# Changing a nanobody against a cyanovirin-N domain-containing protein

The target was a cyanovirin-N domain-containing protein from leotiomyceta.

Target sequence: MQYINLLNLAFLALSYFTLDVVADSGYAASCNSIQIYDSDNVRHWVIFANCREESGIYNVGNAINIGSCFANSGGGLVGRLNGGFDGSCSNIGLSGTILSATCGNGAGGYDSTSIDTNNWIGNYNGVMTCFGQNGL

Starting nanobody, numbered sequentially rather than by an antibody scheme: QVQLVESGGGLVQAGGSLRLSCAASGSISSIRFSGWYRQAPGKQRELVAAIYRNGLILYADSVKGRFTLSRDNAKNTVYLQMNSLKPEDTAVYYCNVYPSGEYWGQGTQVTVSS

All structures and binding outcomes described here were predicted by computation, and none was measured in an assay.

## Y52->M

The first mutant, Y52->M in the binder's CDR2, was computed to be unfavorable. The tyrosine had hydrogen-bonded to the backbone of target G61 and rested against G61, A63 and L136. The methionine mutant could not be placed reliably on the target, so the importance of the ring and hydroxyl could only be inferred. The starting sequence remained the working design.

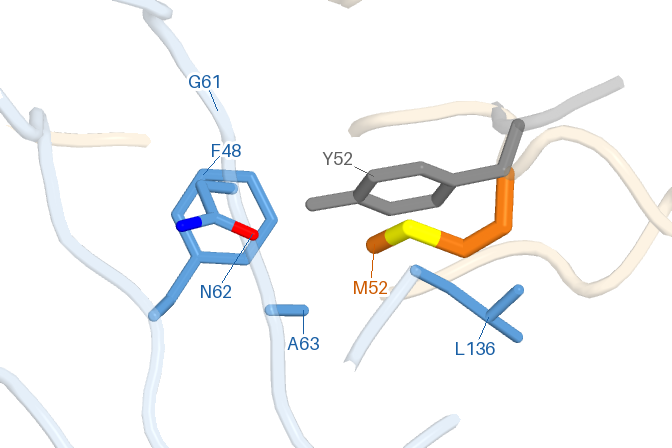
Y52->M, with the old side chain in gray, the new one in orange, and target F48, G61, N62, A63 and L136 in blue. These views use one predicted model apiece and draw its polar contacts as dashes; a bond that most other predictions lack is treated as absent in the text.

## N54->D

The CDR2 change N54->D was computed to be favorable, and this mutant became the working design. Asparagine and aspartate, similar in shape but different in charge, both lay against target L136. The contacts did not explain the gain.

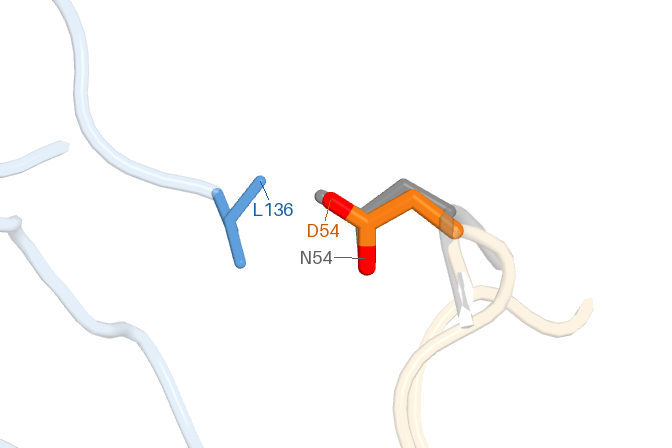
N54->D beside target L136.

## I57->T and Y98->A

Together, I57->T in CDR2 and Y98->A in CDR3 were computed to be favorable, and both were carried forward. Binder position 57 stayed peripheral, grazing target S39 and now N41. Y98 had hydrogen-bonded to target E53 and leaned on N59, whereas alanine met target V60. Meanwhile, binder R32 gained hydrogen bonds to target N59 and the backbone of V60 and G61. Removing the ring plausibly let the arginine settle there, although neither change was tested alone.

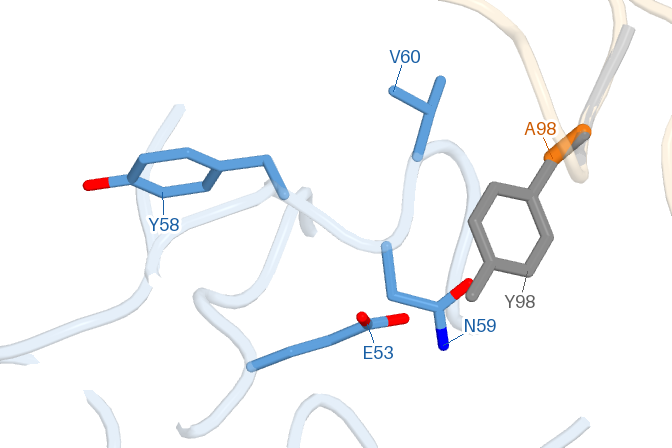
Y98->A near target E53, Y58, N59 and V60.

## F33->T

In CDR1, F33->T was computed to be unfavorable and was discarded. Phenylalanine had covered target F48, V60 and G61, while threonine made no lasting contact. Binder Y37 reached target F48 and V60, but binder R32 lost its hydrogen bonds to the target backbone. A small polar residue was probably a poor cover for this nonpolar patch.

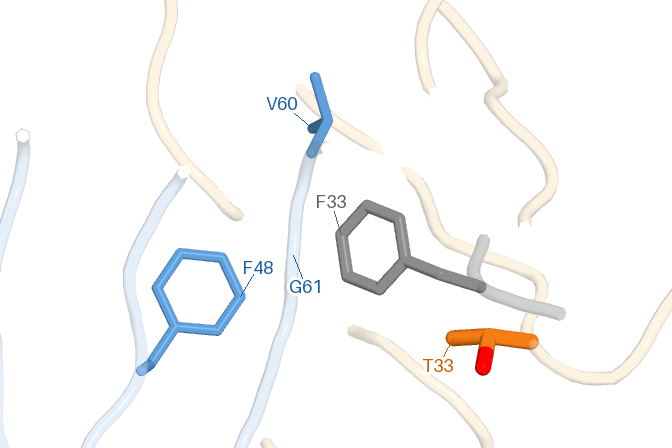
F33->T with target F48, V60 and G61.

## D54->G and Y59->A

The mutant carrying D54->G and Y59->A was computed to be about neutral, leaving the working design unchanged. Glycine gave up the contact with target L136, and binder L56 lost target R43. Binder position 59 only brushed target Y37 before and after. Neither replaced side chain appeared essential.

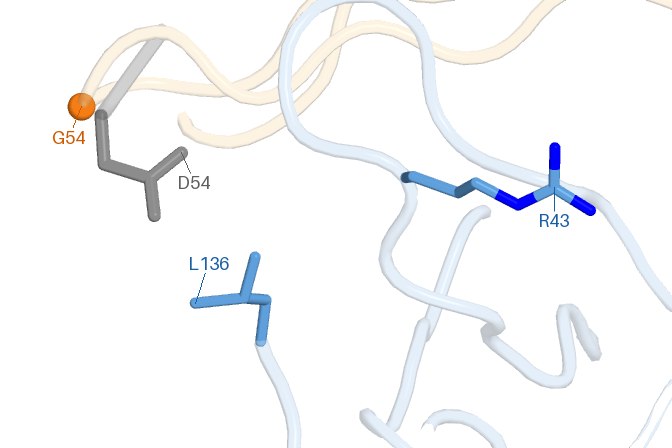
D54->G near target R43 and L136.

## F33->Y and Y52->F

Combining F33->Y with Y52->F was computed to be unfavorable, and neither was kept. Both rings retained their neighbors, but F52 had no hydroxyl to bond to the backbone of target G61. Binder L56 also lost target R43, and binder A98 lost target V60. The missing hydrogen bond was a likely cost, though the hydroxyl added at position 33 may have contributed.

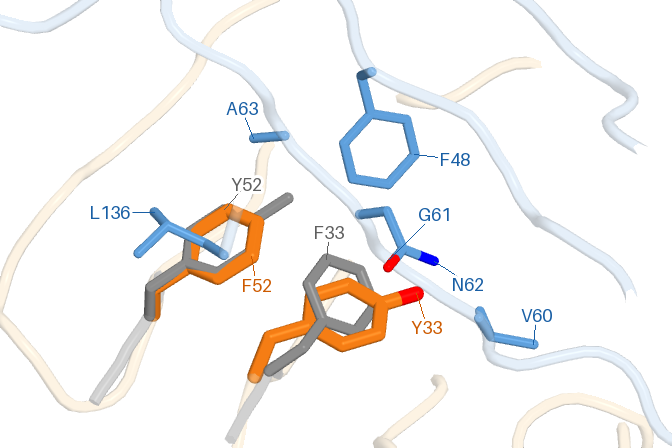
F33->Y and Y52->F among target F48, V60, G61, A63 and L136.

## Y59->K

Y59->K was computed to make little difference and was not adopted. Lysine, like tyrosine, only skimmed target Y37, while binder L58 gained contact with target F48. Tolerance of such different side chains suggested that position 59 lay at the rim of the interface.

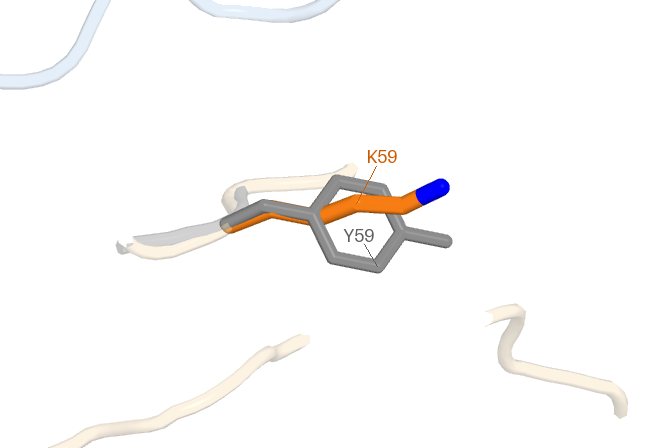
Y59->K, with no target residue close enough to be drawn.

## A98->W

The single change A98->W was computed to be strongly unfavorable, so alanine stayed. Tryptophan exchanged the contact with target V60 for packing and a hydrogen bond at target N59. Binder R32, however, lost its bonds to target N59 and the backbone of V60 and G61. The bulky ring apparently displaced interactions worth more than its own.

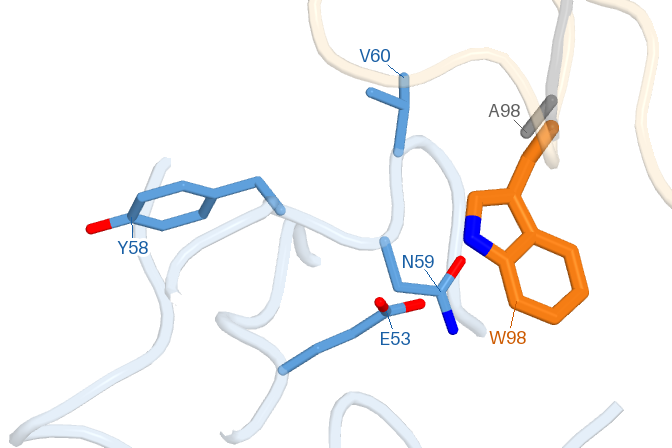
A98->W near target E53, Y58, N59 and V60.

## D54->N

The reversal D54->N was computed to be roughly neutral, and the working design kept aspartate. Either residue touched target L136. The earlier advantage of aspartate was not evident in this background, which argued against a firm need for negative charge here.

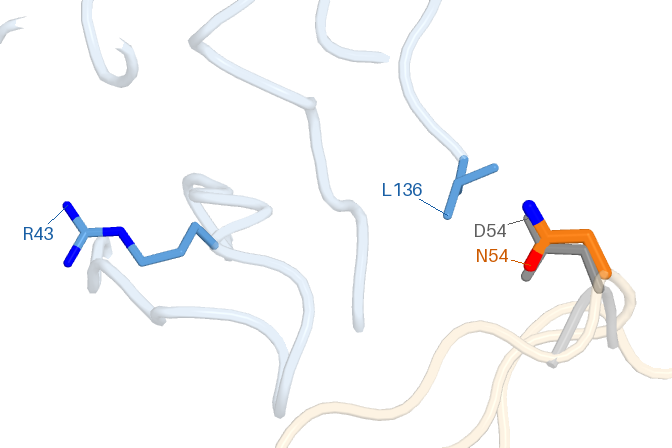
D54->N beside target R43 and L136.

## R32->I and T57->Y

Pairing R32->I in CDR1 with T57->Y was computed to be strongly unfavorable, and both were dropped. Arginine had hydrogen-bonded to target N59 and the backbone of V60, G61 and L136. Isoleucine, whose side chain cannot form such bonds, held no stable contact. Y57 gained a backbone-to-backbone bond with target D40, but binder D54 and L56 parted from target L136. Losing the arginine was the likelier cause, though it was not isolated.

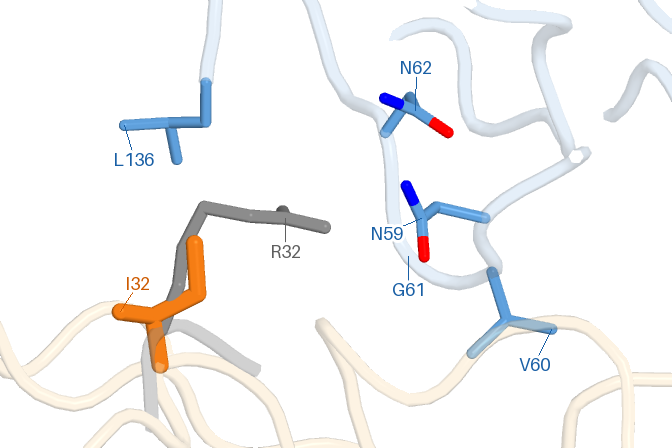
R32->I with target N59, V60, G61 and L136.

## Y52->H

On its own, Y52->H was computed to be strongly unfavorable, and tyrosine was retained. Histidine still touched target L136 but lost G61 and A63, including the backbone hydrogen bond. Binder R32 also lost its bonds to target N59, V60 and G61. The shorter, more polar ring probably could not span the site, unsettling the neighboring contacts as well.

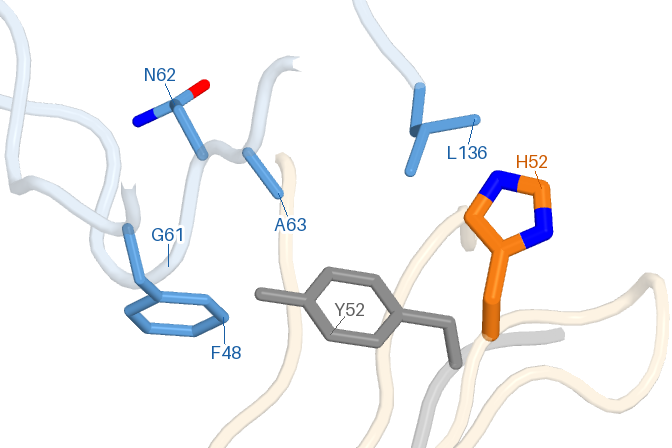
Y52->H among target F48, G61, A63 and L136.

## E102->D

Shortening a CDR3 side chain through E102->D was computed to be essentially neutral, and the working design stood. Glutamate had grazed target I57, and aspartate grazed target V60 instead. Neither acid seemed to contribute much.

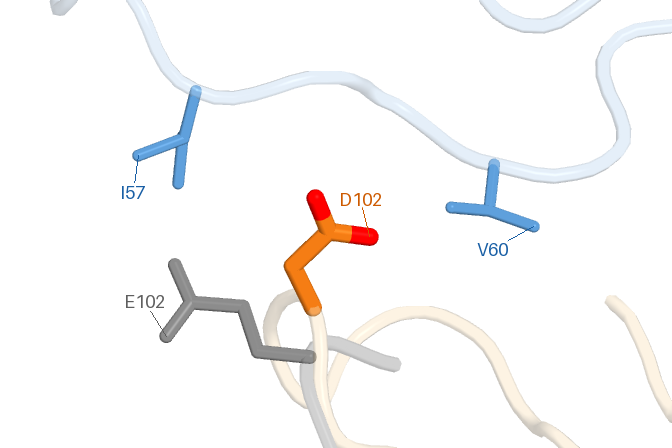
E102->D near target I57 and V60.

## Y52->R and D54->E

The mutant with Y52->R and D54->E was computed to be strongly unfavorable and was set aside. No dependable arrangement of the complex emerged, so its contacts were unknown. Loss of the tyrosine's fit against target G61, A63 and L136 would agree with the earlier changes at position 52, but a cost from glutamate could not be excluded.

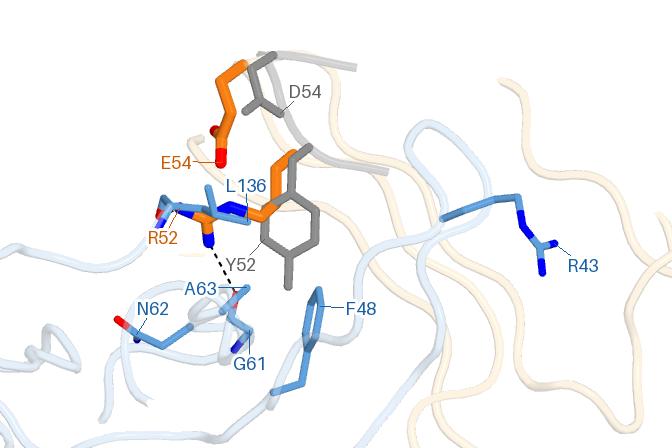
Y52->R and D54->E with target R43, F48, G61, A63 and L136.

## F33->I and Y59->E

F33->I together with Y59->E was computed to be strongly unfavorable, and neither was carried forward. Isoleucine kept target G61 but no longer reached F48 or V60, while glutamate remained at the fringe of target Y37. Because binder position 59 had tolerated other residues, the lost ring at 33 was the more probable cause. On that reading, a nonpolar residue also needed breadth to cover this patch.

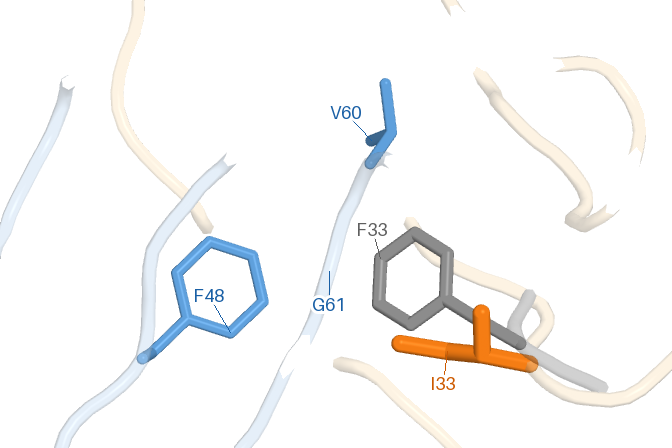
F33->I beside target F48, V60 and G61.

## R32->I and G55->T

R32->I, this time with G55->T in CDR2, was computed to be strongly unfavorable and the pair was rejected. Isoleucine again replaced none of the arginine's bonds, and threonine only brushed target N41. Binder Y52 lost its hold on target G61, and new bonds from the backbone of binder L47 to target Q35 and Y37 did not compensate. This again implicated R32, although replacing a flexible glycine might also have strained CDR2.

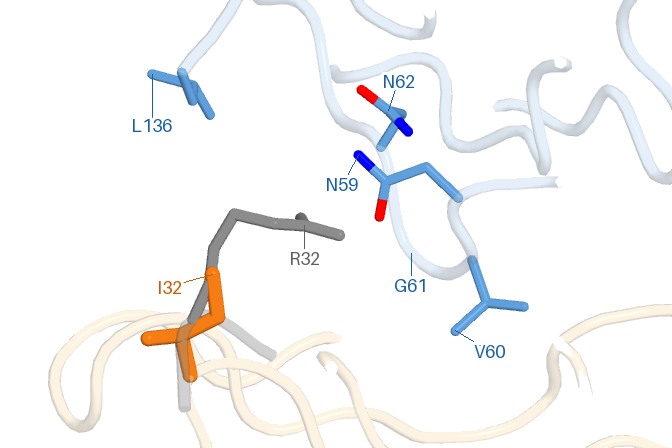
R32->I near target N59, V60, G61, N62 and L136.

## L56->Y and T57->V

The adjacent CDR2 changes L56->Y and T57->V were computed to be unfavorable and were not kept. Leucine had lain against target R43 and L136. Tyrosine kept L136 and hydrogen-bonded to target S39, while valine stayed marginal. Binder Y52 lost target A63 and binder D54 lost target L136, suggesting that the loop had shifted to a poorer fit.

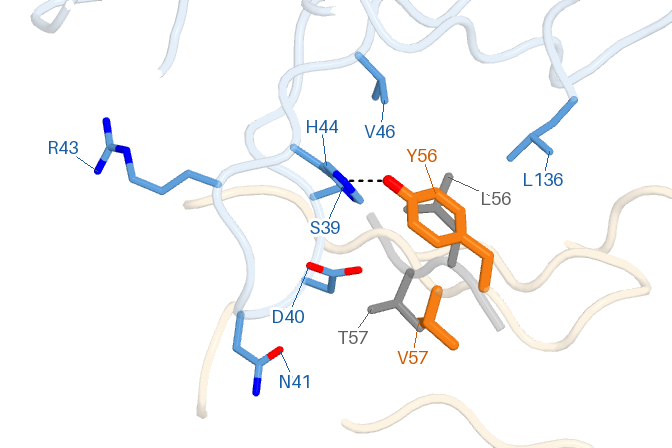
L56->Y and T57->V among target S39, D40, N41, R43 and L136.

## L58->I and A98->F

Making L58->I and A98->F together was computed to be strongly unfavorable, so the working design was unchanged. In CDR2, isoleucine kept target Y37 and V46 but lost S39. Phenylalanine touched target N59 as well as V60, and binder R32 lost its bonds to target N59, V60 and G61. The resemblance to the tryptophan mutant pointed to crowding at position 98, without ruling out a cost at 58.

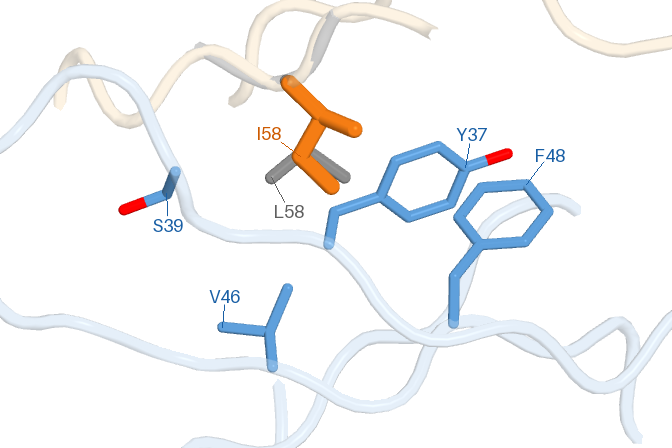
L58->I with target Y37, S39, V46 and F48.

## E102->V

E102->V was computed to be about neutral and was not adopted. Where glutamate had only skimmed target I57, valine settled against target V60, and binder L58 gained target F48. The added nonpolar contact brought no clear predicted benefit.

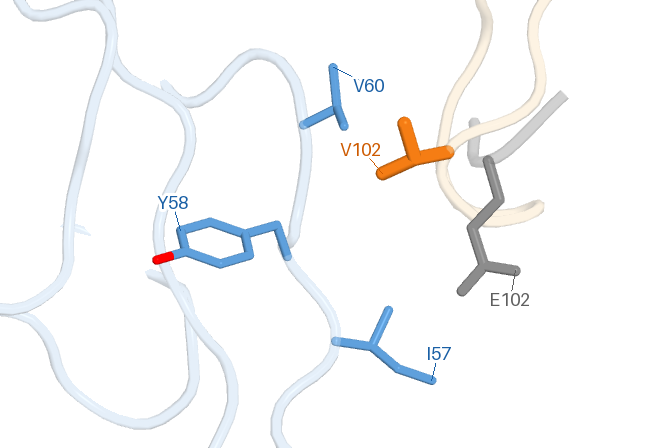
E102->V near target I57, Y58 and V60.

## The design with N54->D, I57->T and Y98->A

The best design overall carried N54->D, I57->T and Y98->A. It was computed to be far more favorable than the start, and its interface was predicted with moderate confidence.

Final sequence: QVQLVESGGGLVQAGGSLRLSCAASGSISSIRFSGWYRQAPGKQRELVAAIYRDGLTLYADSVKGRFTLSRDNAKNTVYLQMNSLKPEDTAVYYCNVAPSGEYWGQGTQVTVSS

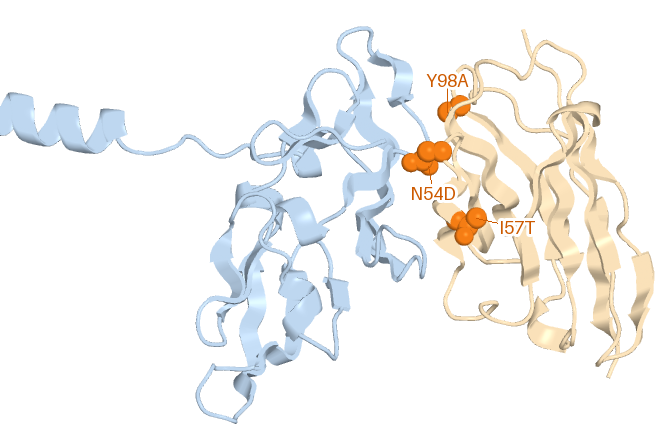
The final complex, with the target in pale blue, the binder in pale orange and the side chains that differ from the start as orange spheres.

The predictions favored a binder that gripped the target's N59 to A63 stretch, along with F48 and L136. They preferred arginine at binder position 32 to donate hydrogen bonds, largely to the target backbone, and phenylalanine at 33 to cover target F48, V60 and G61. At binder position 52 they preferred tyrosine, whose ring and hydroxyl supplied both packing and a bond to target G61. A small residue, alanine, suited binder position 98, apparently by leaving room for R32.

Around this core, binder L47, L56 and L58 provided nonpolar packing, and binder K64 formed salt bridges with target D38 and D40, although the framework residues L47 and K64 were never varied. Binder positions 54, 59 and 102 accepted several kinds of side chain. The predictions weighed against replacing R32 or Y52, shrinking F33, or placing an aromatic ring at 98, even when that ring made a hydrogen bond of its own.